# An antibody Fv against a Synergistota Rrf2 family regulator

## The starting interface

The starting design is an antibody Fv whose heavy chain (HC) and light chain (LC) both rest on an Rrf2 family transcriptional regulator from Synergistota, possibly a single domain of it.

Target: MAKVAGFSEATYIGLHAMVLIAQKNGERISIRDMAEAMCVSEAHLAKVVMRLAHTGLISTTRGPGGGAVLAKKPKEISFLDIVEAIEGPLENSNCVFGKSKCSHNECIFGDFLVKMTKEAKEWLRSKTLDGFLKKT

Starting design: VH: EVQLVESGGGLIQPGGSLRLSCAASGLDIDDYGMSWVRQAPGKGLEWVSVLYSAGDTYYAGSVKGRFTISRDNSKNTLYLQMNSLRAEDTAVYYCARLLATTIFYVWGQGTTVTVSS VL: DIQMTQSPSSLSASVGDRVTITCRASQSTDFGLNWYQQKPGKAPKLLIYATDMLQSGVPSRFSGSGSGTDFTLTISSLQPEDFATYYCQQSDSDNRFTFGPGTKVDIK

Predicted structure:
């Protein structure tokens, strides 16, 4: 089944995890509790959380009272930051086949892929984690 | 193609001021964290300042109070205002686009600032 | 502040050699580590981010590993174009960024 948005499952898990971590408002949340809340496997979530930690978006600790917490203020972390932490930079290709061996003088897609990428980035940047915090 | 082009470097006496510019093409600078990193002659890399997409700024202790990072989104240009310059500020200054707020992904080619009497 | 050391500070190696560069942080950190290559007269270039993620366009002979305070950059088969200085870098939760002092690799 084809989908219009082509982000990996890891990216969707990462976005949901980051929102959940942000909603703890500085309290740590364990991998187990996140996996339960999100209905995803602990093993898959742990890999995504490790990548988010290694990119510097979250901090993790082990042991009693351990878990994940944001490493930056919620307003400093956009959805674009999270997506690029998992997928890498979104601006790397205007061509579905890569860049190197197109025989056409002009791309048959015109500027469609560039416009799509620009619009997606603008939307993703506009969604910062402070917009998802629970009121107290 | 993404490019960052720094300008505004030069020779200045201690106590002077300079403003560096970093013109971006192929990206919108308000989408990302943007940073300045410097390298003194024959030395390693030293982080100077960062401006995040939401507008928050941070500075290395060695430049705090003297340097100001800013941007003009209409010109797609990042700035570093450097005041009260010292000999130890002599360096090549690079502008960089951050990946995930923490990773120096795209670098300009640098502009040279020399502070000497 | 986190201080970073790199070992060795410089090395000479032959084409085809396996080269290992280490980076050590003064404090254990939750964050991964990034590696940059800088050739003489050029800007740095990202090689590896988040400890072991190879940046697009970087040859697969480069790899990263490590955790805690100890991190390693490995070049499995050194090539002539790998003559450069290599820097590690880490961020912290106080929005500070620290680079290692660099490791110069000469081909010989």
């Amino acid at each position: 089944m084809a989908k219009v948005a082509g982000f990996s499952e890891a990216t969707y898990i990462g976005l949901h995890a980051m929102v959940l971590i942000a909603q703890k408002n500085g309290e740590r949340i364990s991998i187990r509790d996140m996996a339960e809340a999100m209905c995803v496997s602990e093993a898959h979530l742990a890999k995504v959380v490790m990548r988010l930690a290694h990119t510097g978006l979250i901090s993790t600790t082990r042991g009693p009272g351990g878990g994940a917490v944001l490493a930056k203020k919620p307003k400093e972390i956009s959805f674009l930051d999270i997506v690029e932490a998992i997928e890498g930079p979104l601006e790397n290709s205007n061509c579905v086949f890569g860049k190197s061996k197109c025989s056409h003088n002009e791309c048959i897609f015109g500027d469609f892929l560039v416009k799509m990428t620009k619009e997606a980035k603008e939307w993703l940047r506009s969604k910062t984690l402070d917009g998802f915090l629970k009121k107290t | 193609e993404v490019q960052l082009v720094e300008s505004g470097g030069g020779l200045i006496q201690p106590g002077g001021s300079l403003r560096l510019s970093c013109a971006a093409s192929g990206l919108d600078i308000d989408d990302y964290g943007m940073s300045w990193v410097r390298q003194a002659p024959g030395k390693g890399l030293e982080w100077v300042s960062v401006l995040y997409s939401a507008g928050d700024t941070y500075y290395a202790g060695s430049v705090k109070g003297r340097f100001t990072i800013s941007r003009d989104n209409s010109k797609n240009t990042l700035y570093l205002q450097m005041n009260s310059l010292r000999a130890e500020d002599t360096a090549v200054y690079y502008c960089a686009r951050l990946l995930a707020t923490t990773i120096f992904y795209v670098w300009g080619q640098g502009t040279t600032v020399t502070v000497s009497s | 502040d986190i201080q970073m050391t790199q070992s060795p500070s410089s090395l000479s190696a032959s084409v085809g050699d396996r080269v290992t560069i280490t980076c050590r942080a003064s404090q254990s950190t939750d964050f991964g580590l990034n590696w940059y290559q800088q050739k003489p007269g050029k800007a740095p270039k990202l090689l590896i981010y988040a400890t072991d993620m190879l940046q697009s366009g970087v040859p697969s002979r480069f790899s990263g590993s490590g955790s805690g305070t100890d991190f390693t950059l490995t070049i499995s088969s050194l090539q002539p174009e790998d003559f450069a200085t290599y820097y590690c870098q880490q961020s912290d939760s106080d929005n500070r960024f620290t680079f290692g002092p660099g490791t110069k690799v000469d081909i010989k």

Numbering runs sequentially along each chain. Nothing here is measured: all structures and outcomes are computed predictions.

HC CDR3 lies centrally, reaching target Thr55, Lys72, Glu84 and Pro89. HC CDR1 meets target Lys121 and Arg125, and HC CDR2 meets Lys72, Lys75 and Glu76. The LC covers much of the target stretch from Arg51 to Thr60. Each round is compared with the incumbent, the best design so far.

## The loops around target His54 to Gly56

Round 1 combines HC A54Y + LC F31P. HC Ala54 grazes target Lys75, while LC Phe31 lies against target Gly56, Ser59 and Ala71. All told, the variant is predicted to bind much more weakly. HC Tyr54 settles on target Glu76 and HC Tyr58 loses its packing there, while LC Pro31 retains only Gly56. Losing the aromatic ring is a plausible cause, although either replacement could contribute.

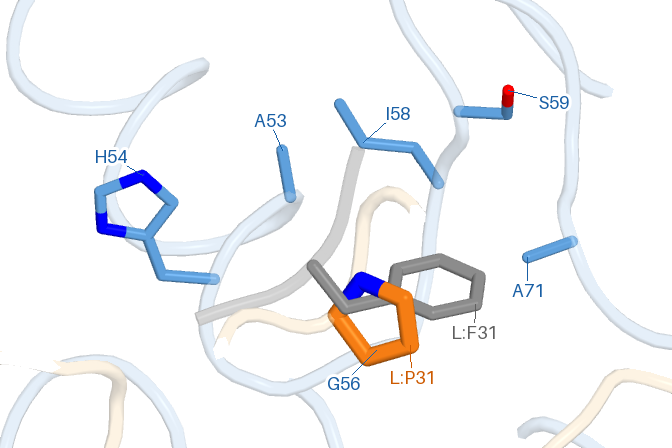
LC F31P near target Gly56, Ser59 and Ala71, with the old side chain gray, the new one orange and target residues blue. Dashes in these pictures mark polar contacts in a single prediction; the text counts only contacts that most of the models share.

Round 2 tests HC I103F, where isoleucine contacts target Thr55. In this mutant, predicted binding is diminished. Phenylalanine still touches Thr55; elsewhere, LC Ser93 gains target Ala71 and LC Asp30 loses its packing on target Ser59. These shifts do not clearly explain the decline.

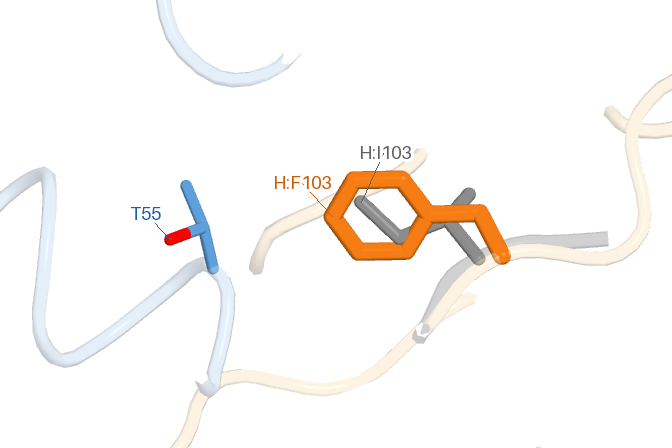
HC I103F beside target Thr55.

Round 3 pairs LC G32Y + LC Y49V. Gly32 shares a backbone-to-backbone hydrogen bond with target His54, and framework Tyr49 skims target Gly88. Of the two designs, the incumbent is by far the better predicted binder. The variant has no reliable docked position. A tyrosine ring may not fit where the backbones approach so closely, but its effect cannot be separated from that of Y49V.

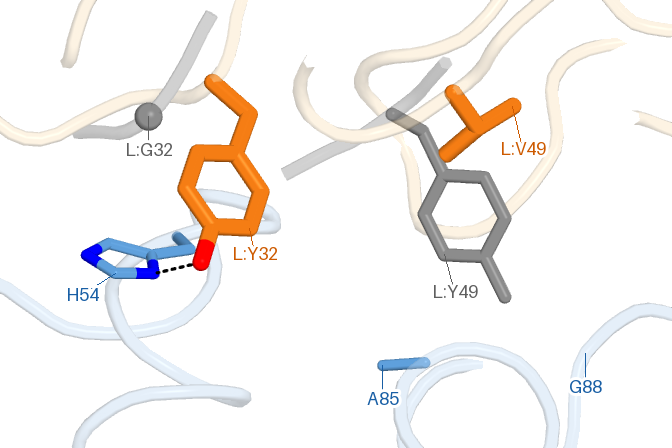
LC G32Y + LC Y49V near target His54, Ala85 and Gly88.

Round 4 introduces HC T102Y. The threonine rests on target Thr55 and Gly56 and hydrogen-bonds to the Thr55 backbone. Owing to this replacement, the modelled complex weakens greatly. Its arrangement becomes uncertain, suggesting that tyrosine is too bulky for this site.

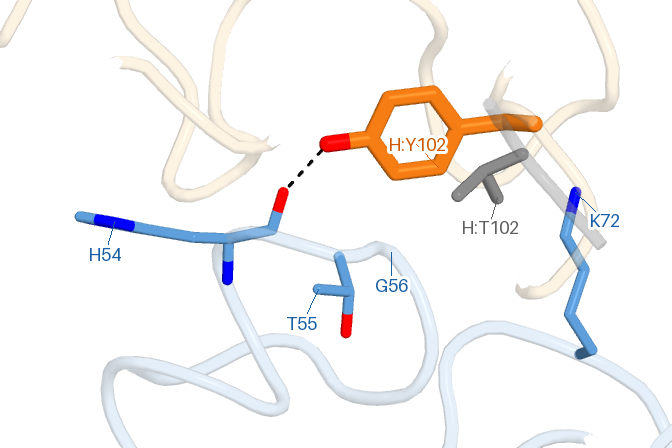
HC T102Y near target His54, Thr55, Gly56 and Lys72.

## The target's Pro89 loop, Lys75 patch and Thr60 strand

Round 5 makes HC L99F, at a leucine lying on target Glu84 and Pro89. Computationally, the variant binds favorably compared with the incumbent, and it takes over. Phe99 keeps those contacts and adds target Gly88, probably because a broad ring covers the exposed glycine and proline surface well. HC Tyr105 also gains a hydrogen bond to target Glu91. The improvement comes despite lost salt bridges from HC Asp28 and Arg97 to target Lys118 and Glu84, respectively.

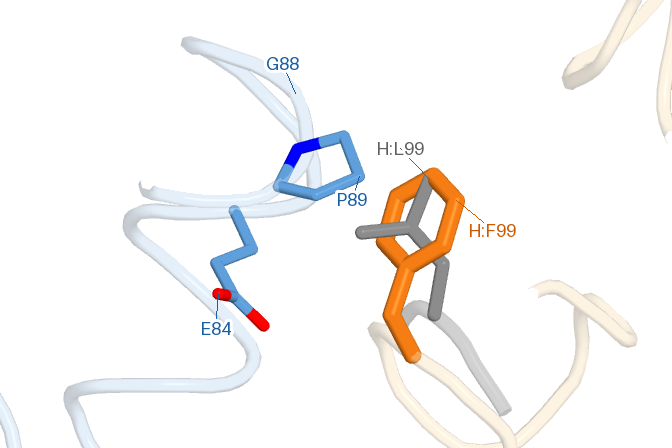
HC L99F with target Glu84, Gly88 and Pro89.

Round 6 combines HC D56A + LC G32S. In the incumbent, HC Asp56 forms salt bridges with target Lys73 and Lys75, close to the like-charged Glu76, and LC Gly32 keeps its backbone bond to target His54. All told, this variant is expected to bind far more weakly. It cannot be placed with confidence. Removing the charge pairing, crowding the glycine site, or both could be responsible.

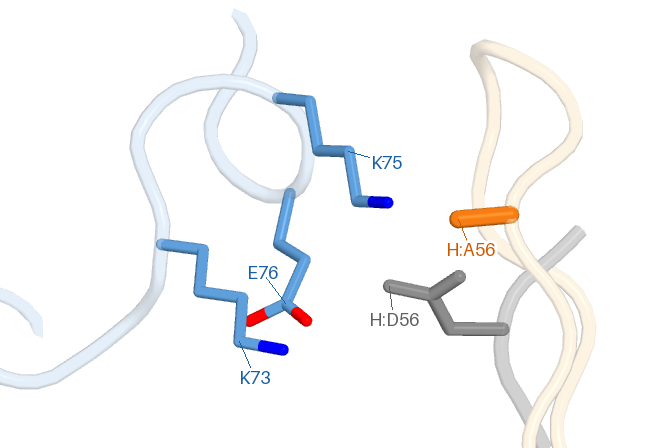
HC D56A near target Lys73, Lys75 and Glu76.

Round 7 tests LC D30S. The aspartate touches target Ser59 and Thr60, hydrogen-bonding to the latter's backbone and side chain. The mutant shows enhanced predicted binding and becomes the incumbent. Ser30 keeps only the packing and backbone bond at Thr60, so added contacts cannot explain the gain. A neutral hydroxyl may simply cost less to strip of water than a carboxylate with no salt-bridge partner.

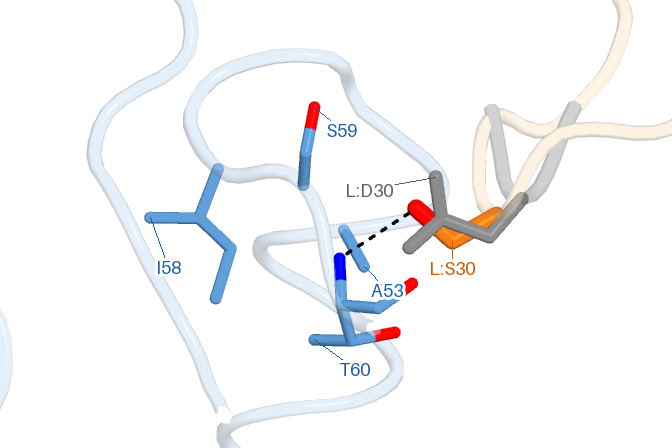
LC D30S beside target Ile58, Ser59 and Thr60.

## The CDR2 loops

Round 8 introduces LC A50S, where alanine sits against target His54. Of the variant and the incumbent, neither is the better predicted binder, so alanine stays. Ser50 adds hydrogen bonds to target Arg51 and Thr55, and LC Asp52 forms a salt bridge with Arg51. These polar contacts may only repay the interactions with water that they displace.

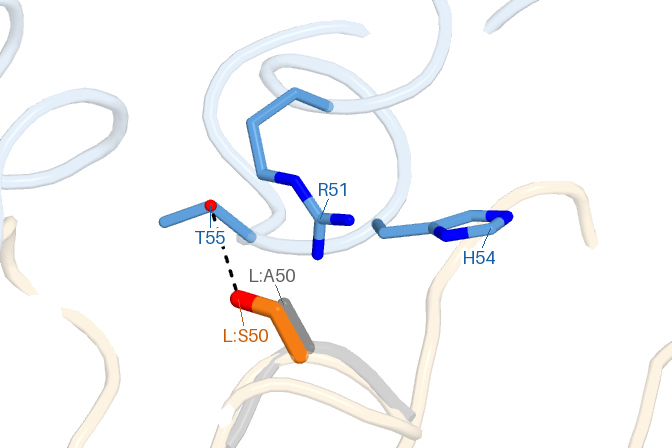
LC A50S with target Arg51, His54 and Thr55.

Round 9 pairs LC A50L + LC S93K. Ala50 contacts target His54, while Ser93, in CDR3, only brushes target Ala71. Owing to the pair, the complex is predicted to weaken sharply. No dependable binding arrangement emerges. Leucine may overfill a space that accepts alanine or serine, though the new lysine could also be unfavorable near target Lys72.

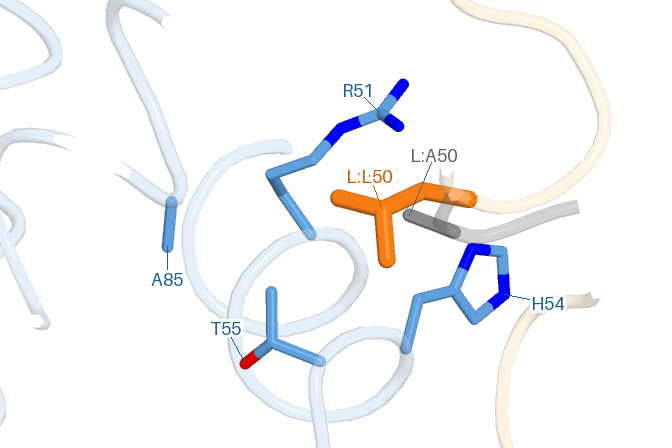
LC A50L near target Arg51, His54, Thr55 and Ala85.

Round 10 makes HC S53R, at a serine with no persistent target contact. Computationally, the variant binds comparably to the incumbent and is not retained. Arg53 hydrogen-bonds through its backbone to target Glu76 and also bonds to the backbone of target Arg125, while HC Tyr52 loses its hydrogen bond to target Lys72. The gains and loss may cancel.

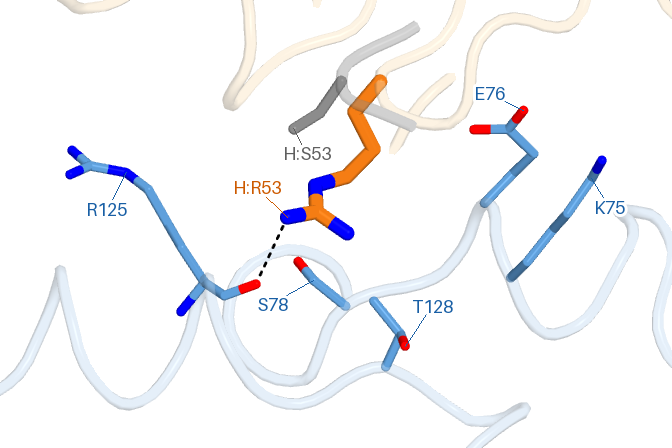
HC S53R near target Lys75, Glu76 and Arg125.

## HC CDR3 and the neighboring loops

Round 11 tests HC T102A. The threonine still bonds to the target Thr55 backbone and rests on Gly56. All told, the variant binds no differently in the prediction, and threonine remains. Ala102 makes only slight contact with Thr55, but HC Ile103 and LC Ala50 now pack there. Together with the tyrosine result, this suggests that small size matters more than the hydrogen bond.

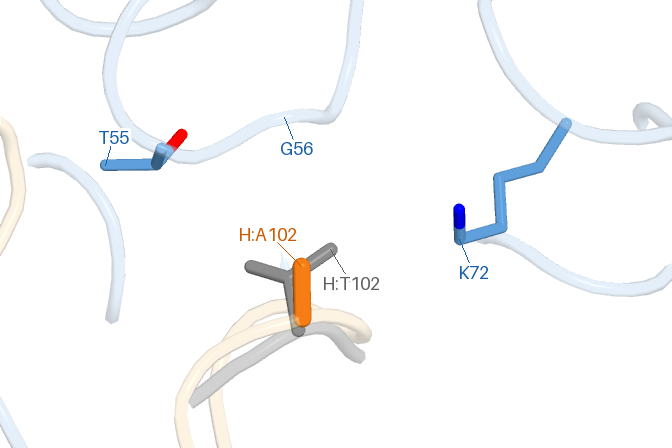
HC T102A near target Thr55, Gly56 and Lys72.

Round 12 combines HC G33S + HC T101V. Gly33 has no lasting target contact, whereas Thr101 nestles among target Leu57, Lys72 and Asp81. The double mutant has enhanced predicted binding and becomes the incumbent. Ser33 likewise stays off the target, and Val101 keeps the same neighbors. Around target Lys72, HC Tyr52 trades a hydrogen bond for packing, LC Asn95 loses its bond, and the LC Asp92 backbone gains one. Valine may better suit Leu57 and the hydrocarbon portion of Lys72, or serine may steady its own loop; neither is tested alone.

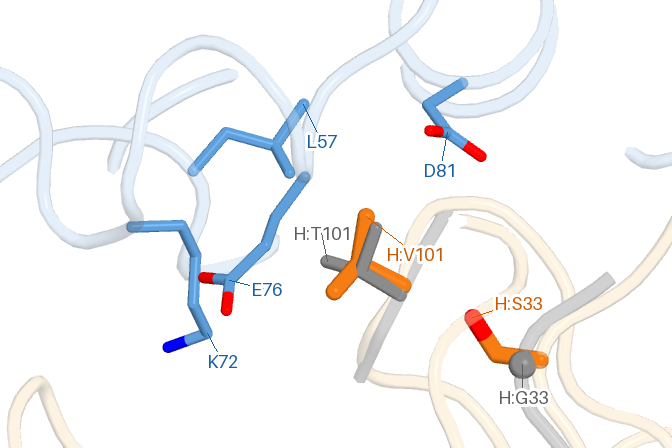
HC G33S + HC T101V near target Leu57, Lys72, Glu76 and Asp81.

Round 13 introduces HC F99N, where the ring covers target Glu84, Gly88 and Pro89. Of the two, the incumbent is the better predicted binder. Asn99 hardly reaches Glu84 and Pro89 and loses Gly88. The order of phenylalanine over both leucine and asparagine suggests that this patch rewards broad nonpolar coverage.

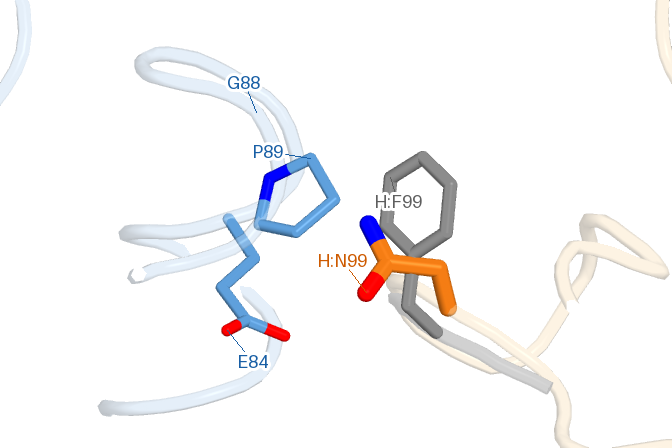
HC F99N with target Glu84, Gly88 and Pro89.

Round 14 makes LC T51S, at a threonine in marginal contact with target His54. With this replacement, the modelled complex holds about as before, and the incumbent stands. Serine is equally peripheral, so the missing methyl group probably contributes little.

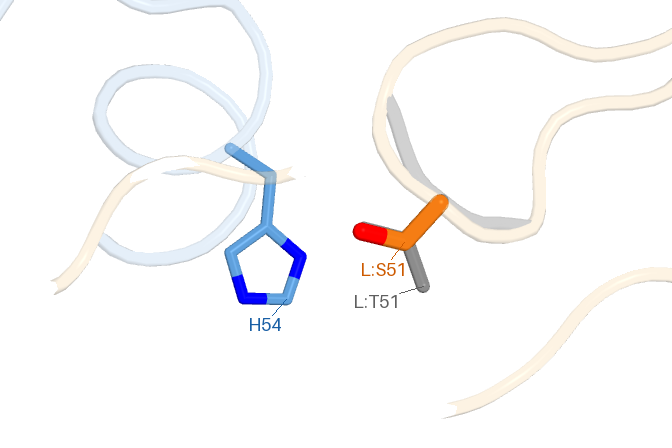
LC T51S beside target His54.

## The resulting complex

The best design carries HC G33S + HC L99F + HC T101V + LC D30S. Its interface is confidently modelled, and it is predicted to bind far better than the starting design.

Final design: VH: EVQLVESGGGLIQPGGSLRLSCAASGLDIDDYSMSWVRQAPGKGLEWVSVLYSAGDTYYAGSVKGRFTISRDNSKNTLYLQMNSLRAEDTAVYYCARLFAVTIFYVWGQGTTVTVSS VL: DIQMTQSPSSLSASVGDRVTITCRASQSTSFGLNWYQQKPGKAPKLLIYATDMLQSGVPSRFSGSGSGTDFTLTISSLQPEDFATYYCQQSDSDNRFTFGPGTKVDIK

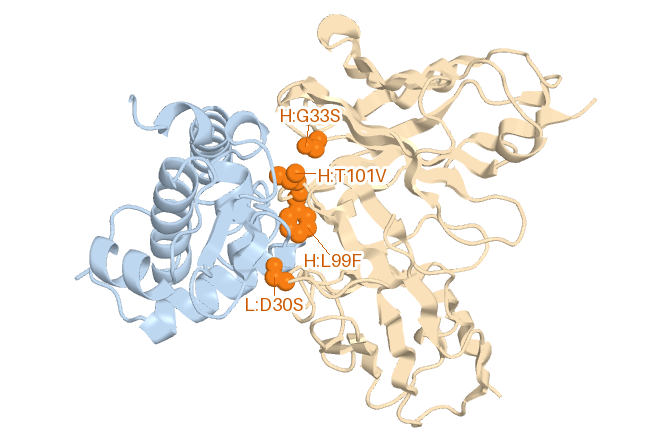
The whole final complex, with the target pale blue, the binder pale orange and side chains that differ from the start as orange spheres.

Against this target, the predictions favor an aromatic ring at HC 99 over target Gly88 and Pro89, and a small neutral hydroxyl at LC 30 beside target Thr60. Valine at HC 101, against target Leu57 and Lys72, is favored together with serine at HC 33. Small side chains suit HC 102 and LC 50, along target His54 to Gly56, and isoleucine is preferred to phenylalanine at HC 103.

LC Phe31, LC Gly32 and HC Asp56 appear worth keeping, although each was changed only in a pair. HC Asp31 and Tyr32, never varied, continue to hold target Arg125 and Lys121. The predictions argue against adding bulk near target His54 and Thr55 or placing a small polar residue over Pro89, and extra hydrogen bonds at LC 50 or HC 53 bring no clear gain.